Side chains at the interface of a minibinder and a Bacillales regulatory protein

The starting design was a 64-residue minibinder with three helices, modelled against a regulatory protein from Bacillales, or possibly one domain of it. Nothing here was measured experimentally; structures and binding effects alike were computational predictions.

Target sequence: MTVTVFTHTSCSSSRKTIDWLREQNIPFIEKKLTDQGMSFTEFKDMLRLTENGTTDLLSVQKSVYKQAADQLDEMSLRELYSFVASHPQILKSPIVVDDNRIQIGFSEKEIRTFIPRHDRIAELKRLLDNK

Starting design: MSRRERRRERAEEFVADVFEALRALGEPPTEEGLRAALGLVFDRDEDVVVSLREFRAVRRALRR

Predicted structure:
């Protein structure tokens, strides 16, 4: 199961997330949104994992979102992807995703769900044995 | 038909498409089943409109 982290340049939460994954020895792929972008398949996989769709993925506080908000509510999936690909700054950062879960922003508590289940059970057992 | 009515009907159609996808996949209406059903809907129809309204409508229907 491969973890992908989508990041923006000069984002402290993205750096914290990358550092945490390295510290936990969790393999991942980093994709910088302004350089490597996001494929349509990746966008669809993220969207299906969100609770609230676009408002979970997009920075509603940014001017690019506010200027397009009425249009965004009427865009097809294909149109939405094209808009996001053309304006990657509209995406929140970091976005941590695998096949089964998504984490938007850095949360040390919630990002622990990306530790594989068997490793979490083994870690818990080791901690209990030590006290 | 007003814009508000068109948006409501669109959201209701989305809910119907998601539940049809759940049945086609044989998935229960759980979070895991929903994620699979949404994947199928998105793969079948790239012209689908996906806004906060659509997602909230599906989540509301799932709780029934």
């Amino acid at each position: 199961m491969t973890v992908t982290v989508f990041t923006h340049t000069s984002c402290s939460s993205s750096r914290k997330t990358i550092d945490w994954l390295r510290e936990q020895n969790i393999p991942f792929i980093e994709k910088k949104l302004t350089d490597q972008g996001m494929s349509f398949t990746e966008f669809k996989d993220m969207l299906r994992l969100t609770e609230n769709g676009t408002t979970d993925l997009l920075s509603v506080q940014k001017s690019v979102y506010k200027q397009a908000a009425d249009q965004l509510d009427e865009m097809s999936l294909r149109e939405l992807y094209s808009f996001v690909a053309s304006h990657p700054q509209i995406l929140k950062s970091p976005i941590v995703v695998d096949d089964n879960r998504i984490q938007i922003g850095f949360s040390e508590k919630e990002i622990r769900t990306f530790i594989p289940r068997h490793d979490r059970i083994a870690e818990l057992k080791r901690l209990l044995d030590n006290k | 038909m007003s814009r508000r009515e068109r948006r409501r009907e669109r959201a209701e159609e989305f809910v119907a498409d998601v539940f049809e996808a759940l049945r086609a996949l044989g998935e229960p209406p759980t979070e895991e089943g929903l994620r699979a059903a949404l994947g199928l809907v998105f793969d079948r129809d790239e012209d689908v409109v996906v806004s906060l309204r659509e997602f909230r409508a599906v989540r509301r229907a799932l709780r029934r």

On the binder's first helix, Arg7 and Arg10 formed salt bridges with target Glu74. On the second, Phe42 lay among target Lys44, Leu47, Arg48 and Leu77, while Asp43 paired with that lysine. The following binder loop, from Glu46 to Ser51, ran alongside target Asp73 to Arg78, held partly by hydrogen bonds between the backbones. The third helix presented Leu52, Phe55 and Arg59 to the target stretch from Thr50 to Thr55. Each new design was made from, and compared with, the best one so far, called the parent.

1. Glu46Val and Asp47Trp changed the binder's loop, and Arg56Lys its third helix. Glu46 had rested against target Phe40, formed a salt bridge with target Arg78 and bonded to the backbone of target Leu77 and Arg78. Asp47 and Arg56 had only grazed target Ser76 and Asn52, respectively. Predicted binding after these replacements was greatly reduced. The binder could not be placed reliably, so its new contacts were unknown, although losing the charge at position 46 was a plausible cause.

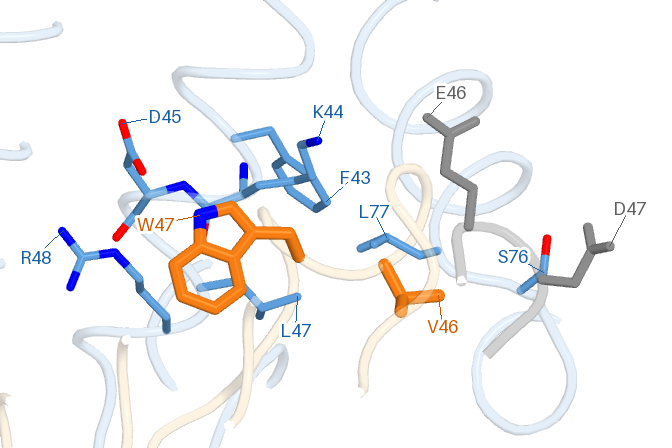
Glu46Val and Asp47Trp are overlaid on the parent's pose, with old side chains gray, new ones orange and target residues, including Lys44, Ser76 and Leu77, blue. Only one of the repeated predictions is pictured each time, with dashes for its possible hydrogen bonds; the text follows the consensus of the predictions, so the two can differ.

2. Asp47Ile came with Phe55Ser. Binder Asp47 had brushed target Ser76, while the Phe55 ring had lain against target Leu47, Asn52 and Gly53. This form of the binder was predicted to grip far less tightly. No dependable arrangement emerged. Serine could not have covered the same surface as an aromatic ring, which may explain the loss, but neither replacement was tested alone.

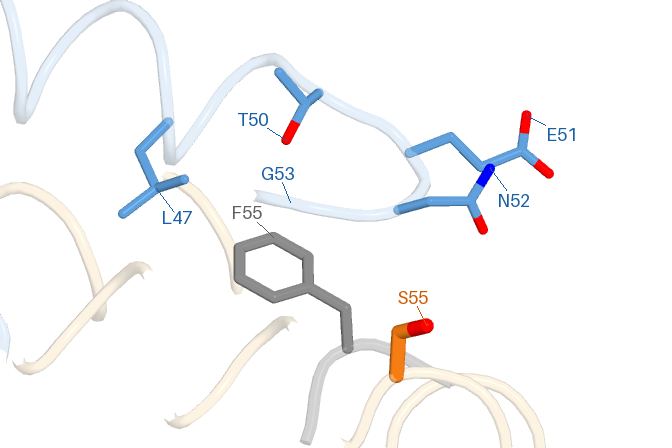
Phe55Ser is overlaid on the parent's pose beside target Leu47, Asn52 and Gly53.

3. Arg10Val and Arg35Met removed an arginine from each of the binder's first two helices. Arg10 had engaged target Glu74 and the Asp73 backbone; Arg35 had met target Leu49 and the Asn100 backbone. Against the parent, predicted binding was judged far worse. The complex was too uncertain to inspect. Both new side chains were nonpolar, so the combined loss of polar contacts may have mattered.

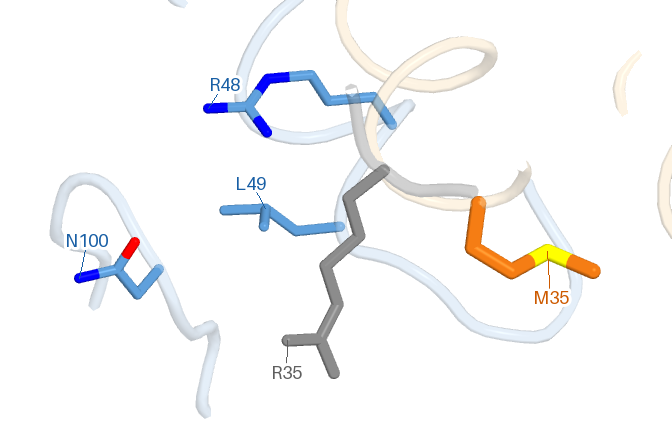
Arg35Met is superimposed on the parent's pose near target Arg48, Leu49 and Asn100.

4. Gly39Gln added a side chain where the binder's second helix had just reached target Arg48, and Glu46Leu replaced the acid beside target Phe40 and Arg78. Computed binding fell sharply, and the binder had no well-defined position. Leucine could not have kept the salt bridge, and glutamine may have crowded the target.

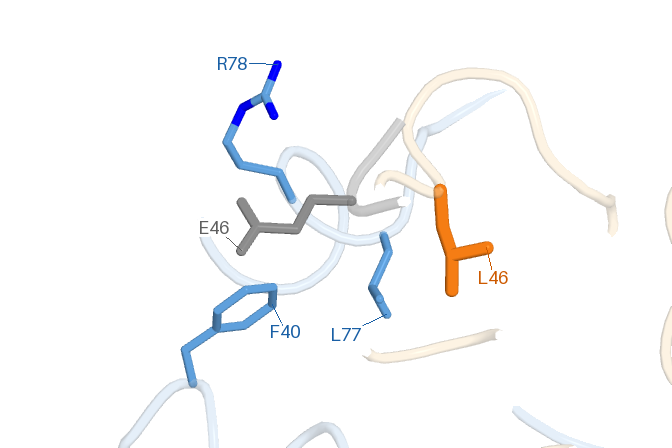
Glu46Leu is shown in the parent's pose with target Phe40, Leu77 and Arg78.

5. Leu38Asp put an acid where the binder's second helix had leaned on target Arg48, while Asp47Arg reversed a loop charge at the edge of target Ser76. This form was expected to hold the target much more weakly. Its placement was unresolved. Aspartate near arginine might look attractive, but leucine may have been using the nonpolar stem of that side chain, and aspartate is also a poorer helix former. The charge reversal could have contributed too.

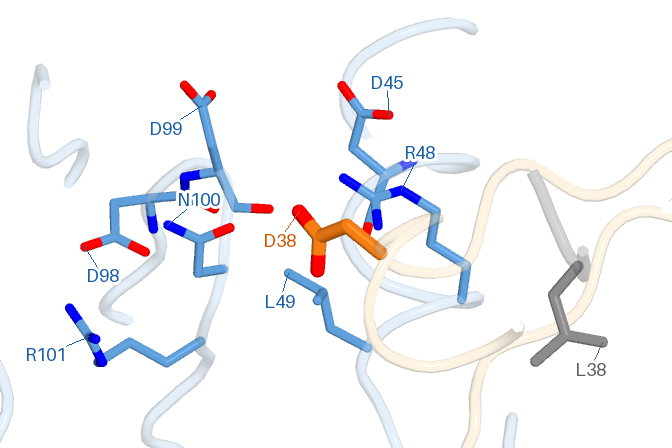
Leu38Asp is laid onto the parent's pose near target Asp45, Arg48 and Leu49.

6. Val49Tyr and Ser51Gly altered the binder's loop, where valine had contacted target Glu74 and Met75, and serine target Asp73. Compared with the parent, the design had far poorer predicted binding. No trustworthy contacts could be read from it. A bulky ring and a flexible glycine could each have disturbed the loop's fit.

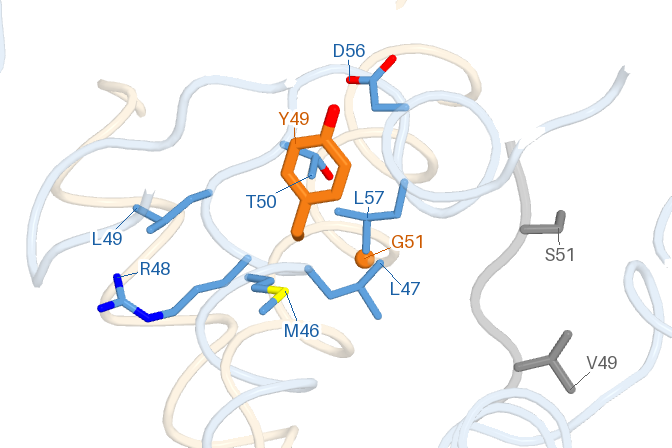
Val49Tyr and Ser51Gly are overlaid on the parent's pose, with target Met46 to Thr50, Asp56 and Leu57 drawn.

7. Glu46Lys reversed the binder charge paired with target Arg78. Arg59Val shortened a third-helix residue that had hydrogen-bonded to the backbone of target Thr50 and Glu51. Modelled binding after these replacements was much reduced, with no reliable docking arrangement. Lysine would probably have repelled the target arginine, and valine's side chain could donate no hydrogen bonds.

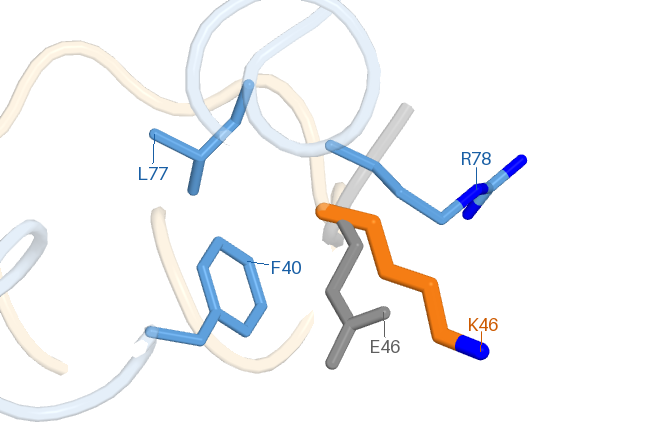
Glu46Lys is superimposed on the parent's pose beside target Phe40, Leu77 and Arg78.

8. Arg35Pro and Phe55Tyr changed the binder's second and third helices. Arg35 had touched target Leu49 and bonded to the Asn100 backbone; Phe55 had covered target Leu47, Asn52 and Gly53. This form was predicted to grip more tightly and became the parent, carrying both replacements forward. Pro35 kept only the contact with target Leu49. Tyr55 hydrogen-bonded to the backbone of target Leu47 and lay against Glu51, Asn52 and Gly53. Either proline's rigidity or tyrosine's hydroxyl could have helped.

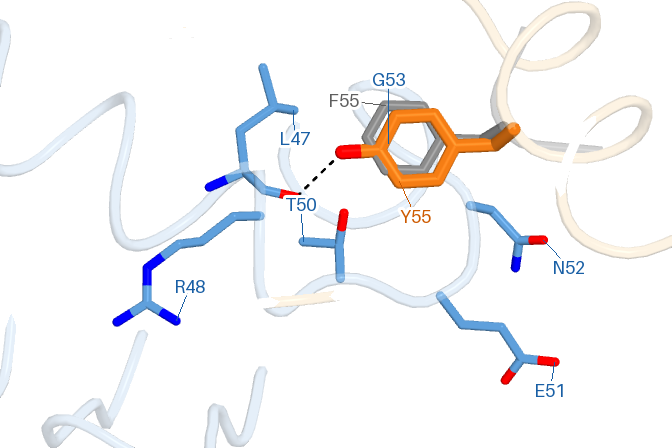
Phe55Tyr is shown with target Leu47, Glu51, Asn52 and Gly53.

9. Ser2Thr, Ser51Asn and Leu52Ala came together. Binder Ser2 had made no lasting contact, Ser51 had sat against target Asp73, and Leu52 against target Asn52 and Thr55. Set against the new parent, predicted binding was judged worse. Asn51 hydrogen-bonded to target Asp73, which also gained a salt bridge from binder Arg7 but lost its backbone bond from binder Arg10. Ala52 scarcely reached leucine's former partners. The added polar contacts apparently did not repay what was disturbed.

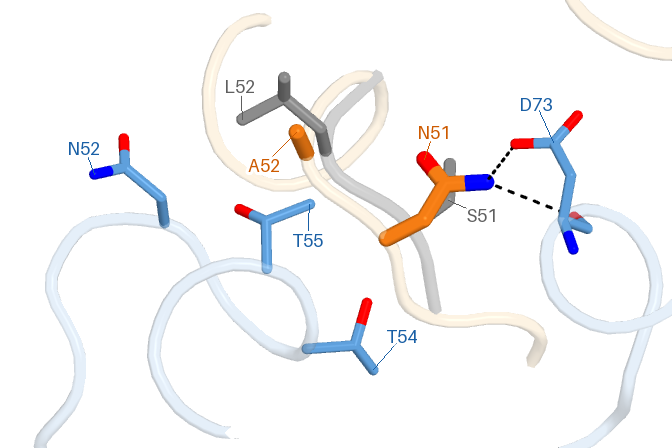
Ser51Asn and Leu52Ala appear with target Asn52, Thr54, Thr55 and Asp73.

10. Asp17Leu and Arg44Leu changed binder helix positions without steady target partners, while Leu52Ala trimmed the side chain against target Asn52 and Thr55. Predicted binding was essentially unchanged, and the parent was kept. Ala52 only skimmed target Asn52, Thr54 and Thr55, and binder Val48 lost its packing against target Leu77. Leucine therefore seemed dispensable at position 52, unless the other replacements offset its loss.

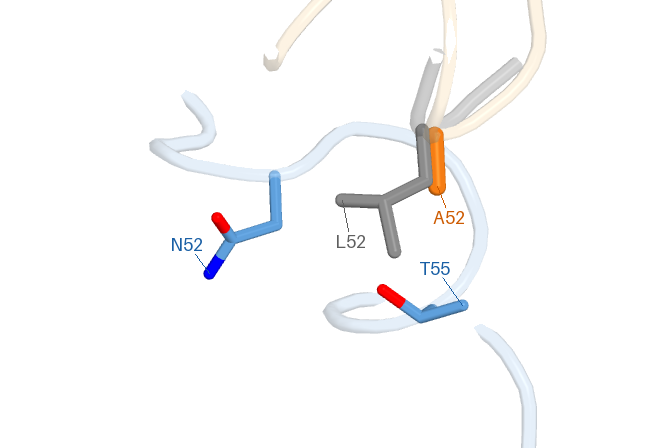
Leu52Ala is shown beside target Asn52 and Thr55.

11. Gly39Ala, Glu46Asp and Leu52Ala were combined. Binder Gly39 had grazed target Arg48, Glu46 had engaged target Phe40, Leu77 and Arg78, and Leu52 had met target Asn52 and Thr55. This form was predicted to grip less tightly. Both alanines made only faint contact. Asp46 kept the salt bridge but lost the packing against target Arg78 and the backbone bond with target Leu77. Since Leu52Ala had been tolerated in design 10, glutamate's extra length may have mattered, though Gly39Ala could not be excluded.

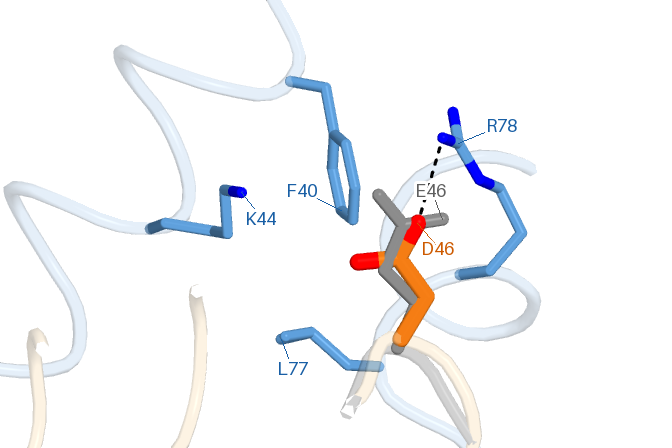
Glu46Asp appears among target Phe40, Lys44, Leu77 and Arg78.

12. Ser51Asn and Leu52Ala were made as a pair, at the binder residues that had touched target Asp73 and target Asn52 and Thr55, respectively. Computed binding was judged worse than the parent's. Binder Asn51 and Arg7 again gained polar contacts with target Asp73, and Ala52 made little contact. Ser2Thr was thus unnecessary for the decline in design 9, and comparison with design 10 pointed toward asparagine, although its contacts did not show why.

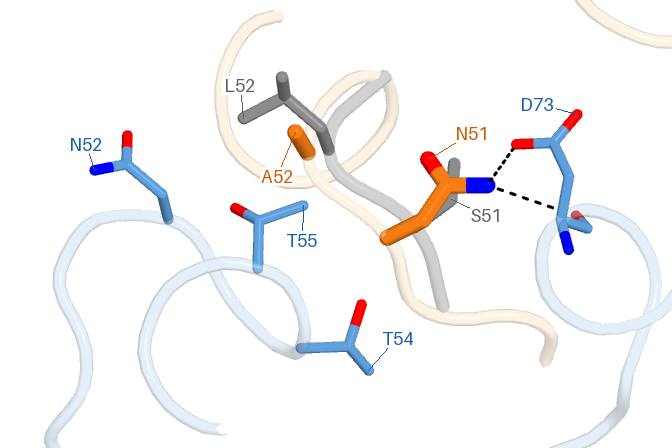
Ser51Asn and Leu52Ala are drawn beside target Asn52, Thr54, Thr55 and Asp73.

13. Ser51Pro and Leu52Ala changed the same junction of binder loop and helix, which had faced target Asp73, Asn52 and Thr55. Predicted binding dropped steeply. Pro51 made no steady contact, Ala52 only light ones, and binder Arg10 let go of target Asp73 and Glu74. New links from binder Arg3 to target Glu74 and binder Tyr55 to target Thr50 did not compensate. Proline may have imposed an unsuitable backbone shape here.

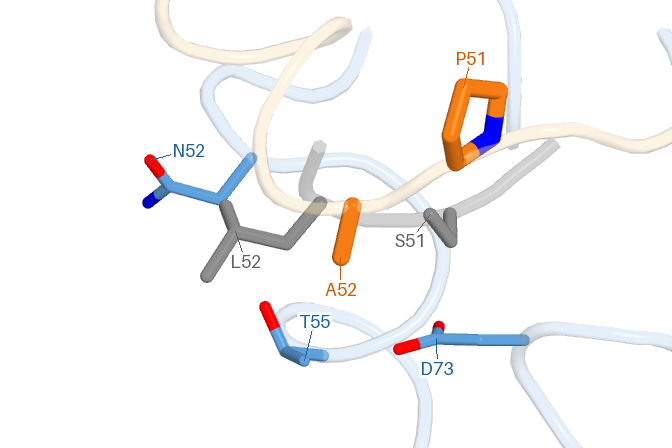
Ser51Pro and Leu52Ala are shown with target Asn52, Thr55 and Asp73.

14. Arg10Leu, Asp45Leu and Arg59Gln removed three binder charges. Arg10 had held target Asp73 and Glu74, Asp45 in the loop had brushed target Leu77, and Arg59 had bonded to target Thr50 and Glu51. This form was expected to grip far less tightly and could not be positioned with confidence. Weakening polar contacts on two helices at once was a possible cause.

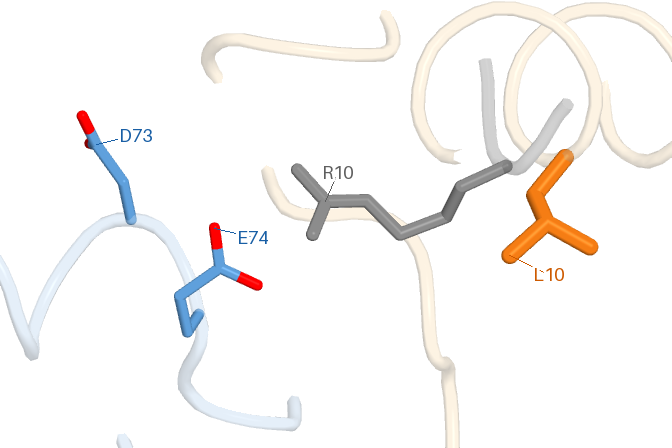
Arg10Leu is overlaid on the parent's pose near target Asp73 and Glu74.

15. Glu46Tyr, Val48Met and Ser51His enlarged three binder loop residues. Glu46 had engaged target Phe40, Leu77 and Arg78, Val48 target Leu77, and Ser51 target Asp73. Against the parent, predicted binding was judged far worse. Tyr46 merely grazed target Leu77, and Met48 kept its backbone bond there but lost the packing. His51 gained a hydrogen bond to target Thr54, while binder Arg7 lost its salt bridge and Leu52 its contact with target Thr55. The larger side chains probably fitted this closely apposed loop poorly.

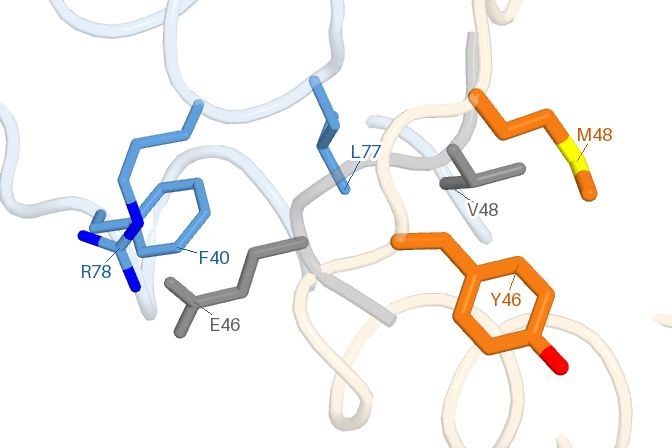
Glu46Tyr and Val48Met appear with target Phe40, Leu77 and Arg78.

16. Glu32Asp shortened a second-helix binder residue with no steady partner, and Tyr55Phe removed the hydroxyl from the residue bonded to the backbone of target Leu47. Modelled binding was about the same, so the parent stayed. Phe55 again rested on target Leu47, Asn52 and Gly53. The ring seemed sufficient, which indirectly suggested that Arg35Pro lay behind the gain in design 8.

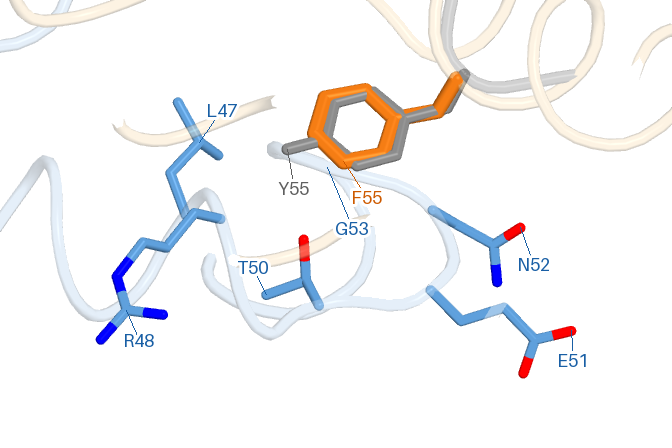
Tyr55Phe is shown beside target Leu47, Asn52 and Gly53.

17. Arg7Tyr and Arg10Lys replaced both binder arginines paired with target Glu74, and Val48Ser changed the loop residue lying on target Leu77. This form was predicted to hold much less tightly. Neither Tyr7 nor Lys10 kept a steady contact, and Ser48 retained only its backbone bond. Binder Val49 also lost target Glu74 and Met75, and Leu52 lost target Thr55. Giving up charge pairing and nonpolar packing together probably loosened the interface.

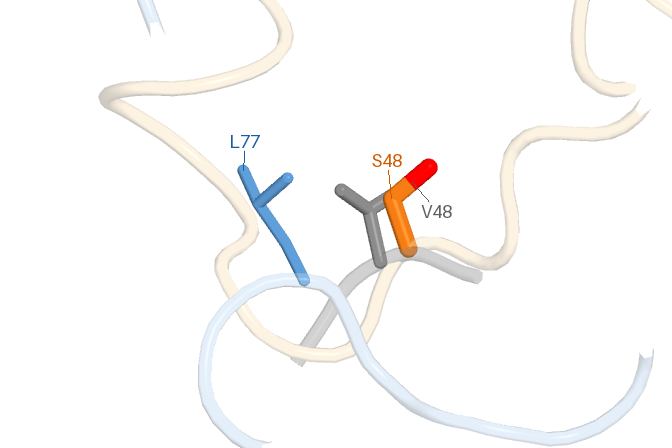
Val48Ser is drawn with target Leu77.

18. Arg10His, Glu20Ala and Tyr55Phe were combined. Binder Arg10 had engaged target Asp73 and Glu74, Glu20 on the same helix had no lasting partner, and Tyr55 had met target Leu47 and Glu51 to Gly53. Predicted binding was judged better than the parent's, and all three replacements were kept. His10 only brushed target Glu74, but binder Arg3 formed a salt bridge there. Binder Val50 gained a backbone bond with target Met75 and packing against Leu77, while Phe55 resumed its earlier contacts. A better-seated loop may explain the gain, which could not be assigned to one replacement.

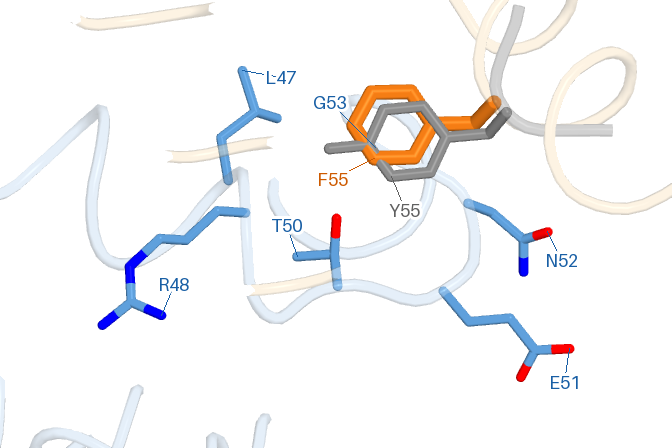
Tyr55Phe appears with target Leu47, Arg48 and Thr50 to Gly53.

Design 18 was the best overall, with a confidently modelled interface and far better predicted binding than the start. It differed from the start by Arg10His, Glu20Ala and Arg35Pro, position 55 having returned to phenylalanine.

Final design: MSRRERRREHAEEFVADVFAALRALGEPPTEEGLPAALGLVFDRDEDVVVSLREFRAVRRALRR

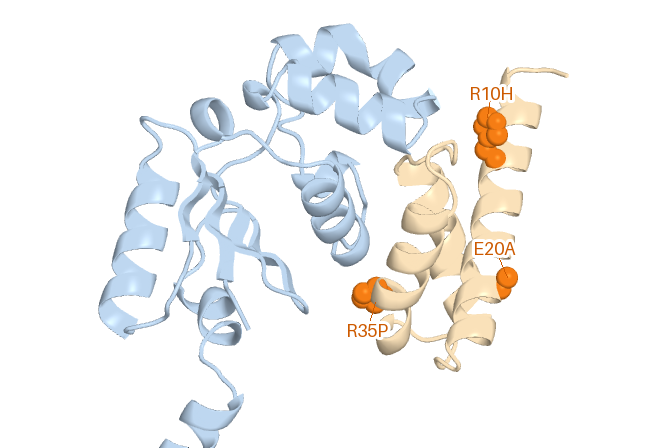
The whole final complex is shown with the target pale blue, the binder pale orange and side chains that differ from the start as orange spheres.

The predictions favored a binder loop bonded to the target backbone at Met75, Leu77 and Arg78. That loop did best with glutamate at 46 for target Phe40 and Arg78, compact valines at 48 to 50, and serine at 51. On the binder's helices, they favored an aromatic ring at 55 against target Leu47, Asn52 and Gly53, proline at 35 beside target Leu49, and first-helix arginines within reach of target Glu74, though not necessarily at position 10. Binder Leu38 and Arg59 were changed only in designs that fared badly, while Phe42 and Asp43 contacted the target but went untested.

Because replacements always came in groups, these preferences remained inferences. The predictions argued against shortening, neutralizing or reversing the acid at binder position 46, putting bulky residues in the loop, replacing Ser51, or trading the ring at 55 for a small polar side chain. They favored preserving the loop's fit over simply adding hydrogen bonds.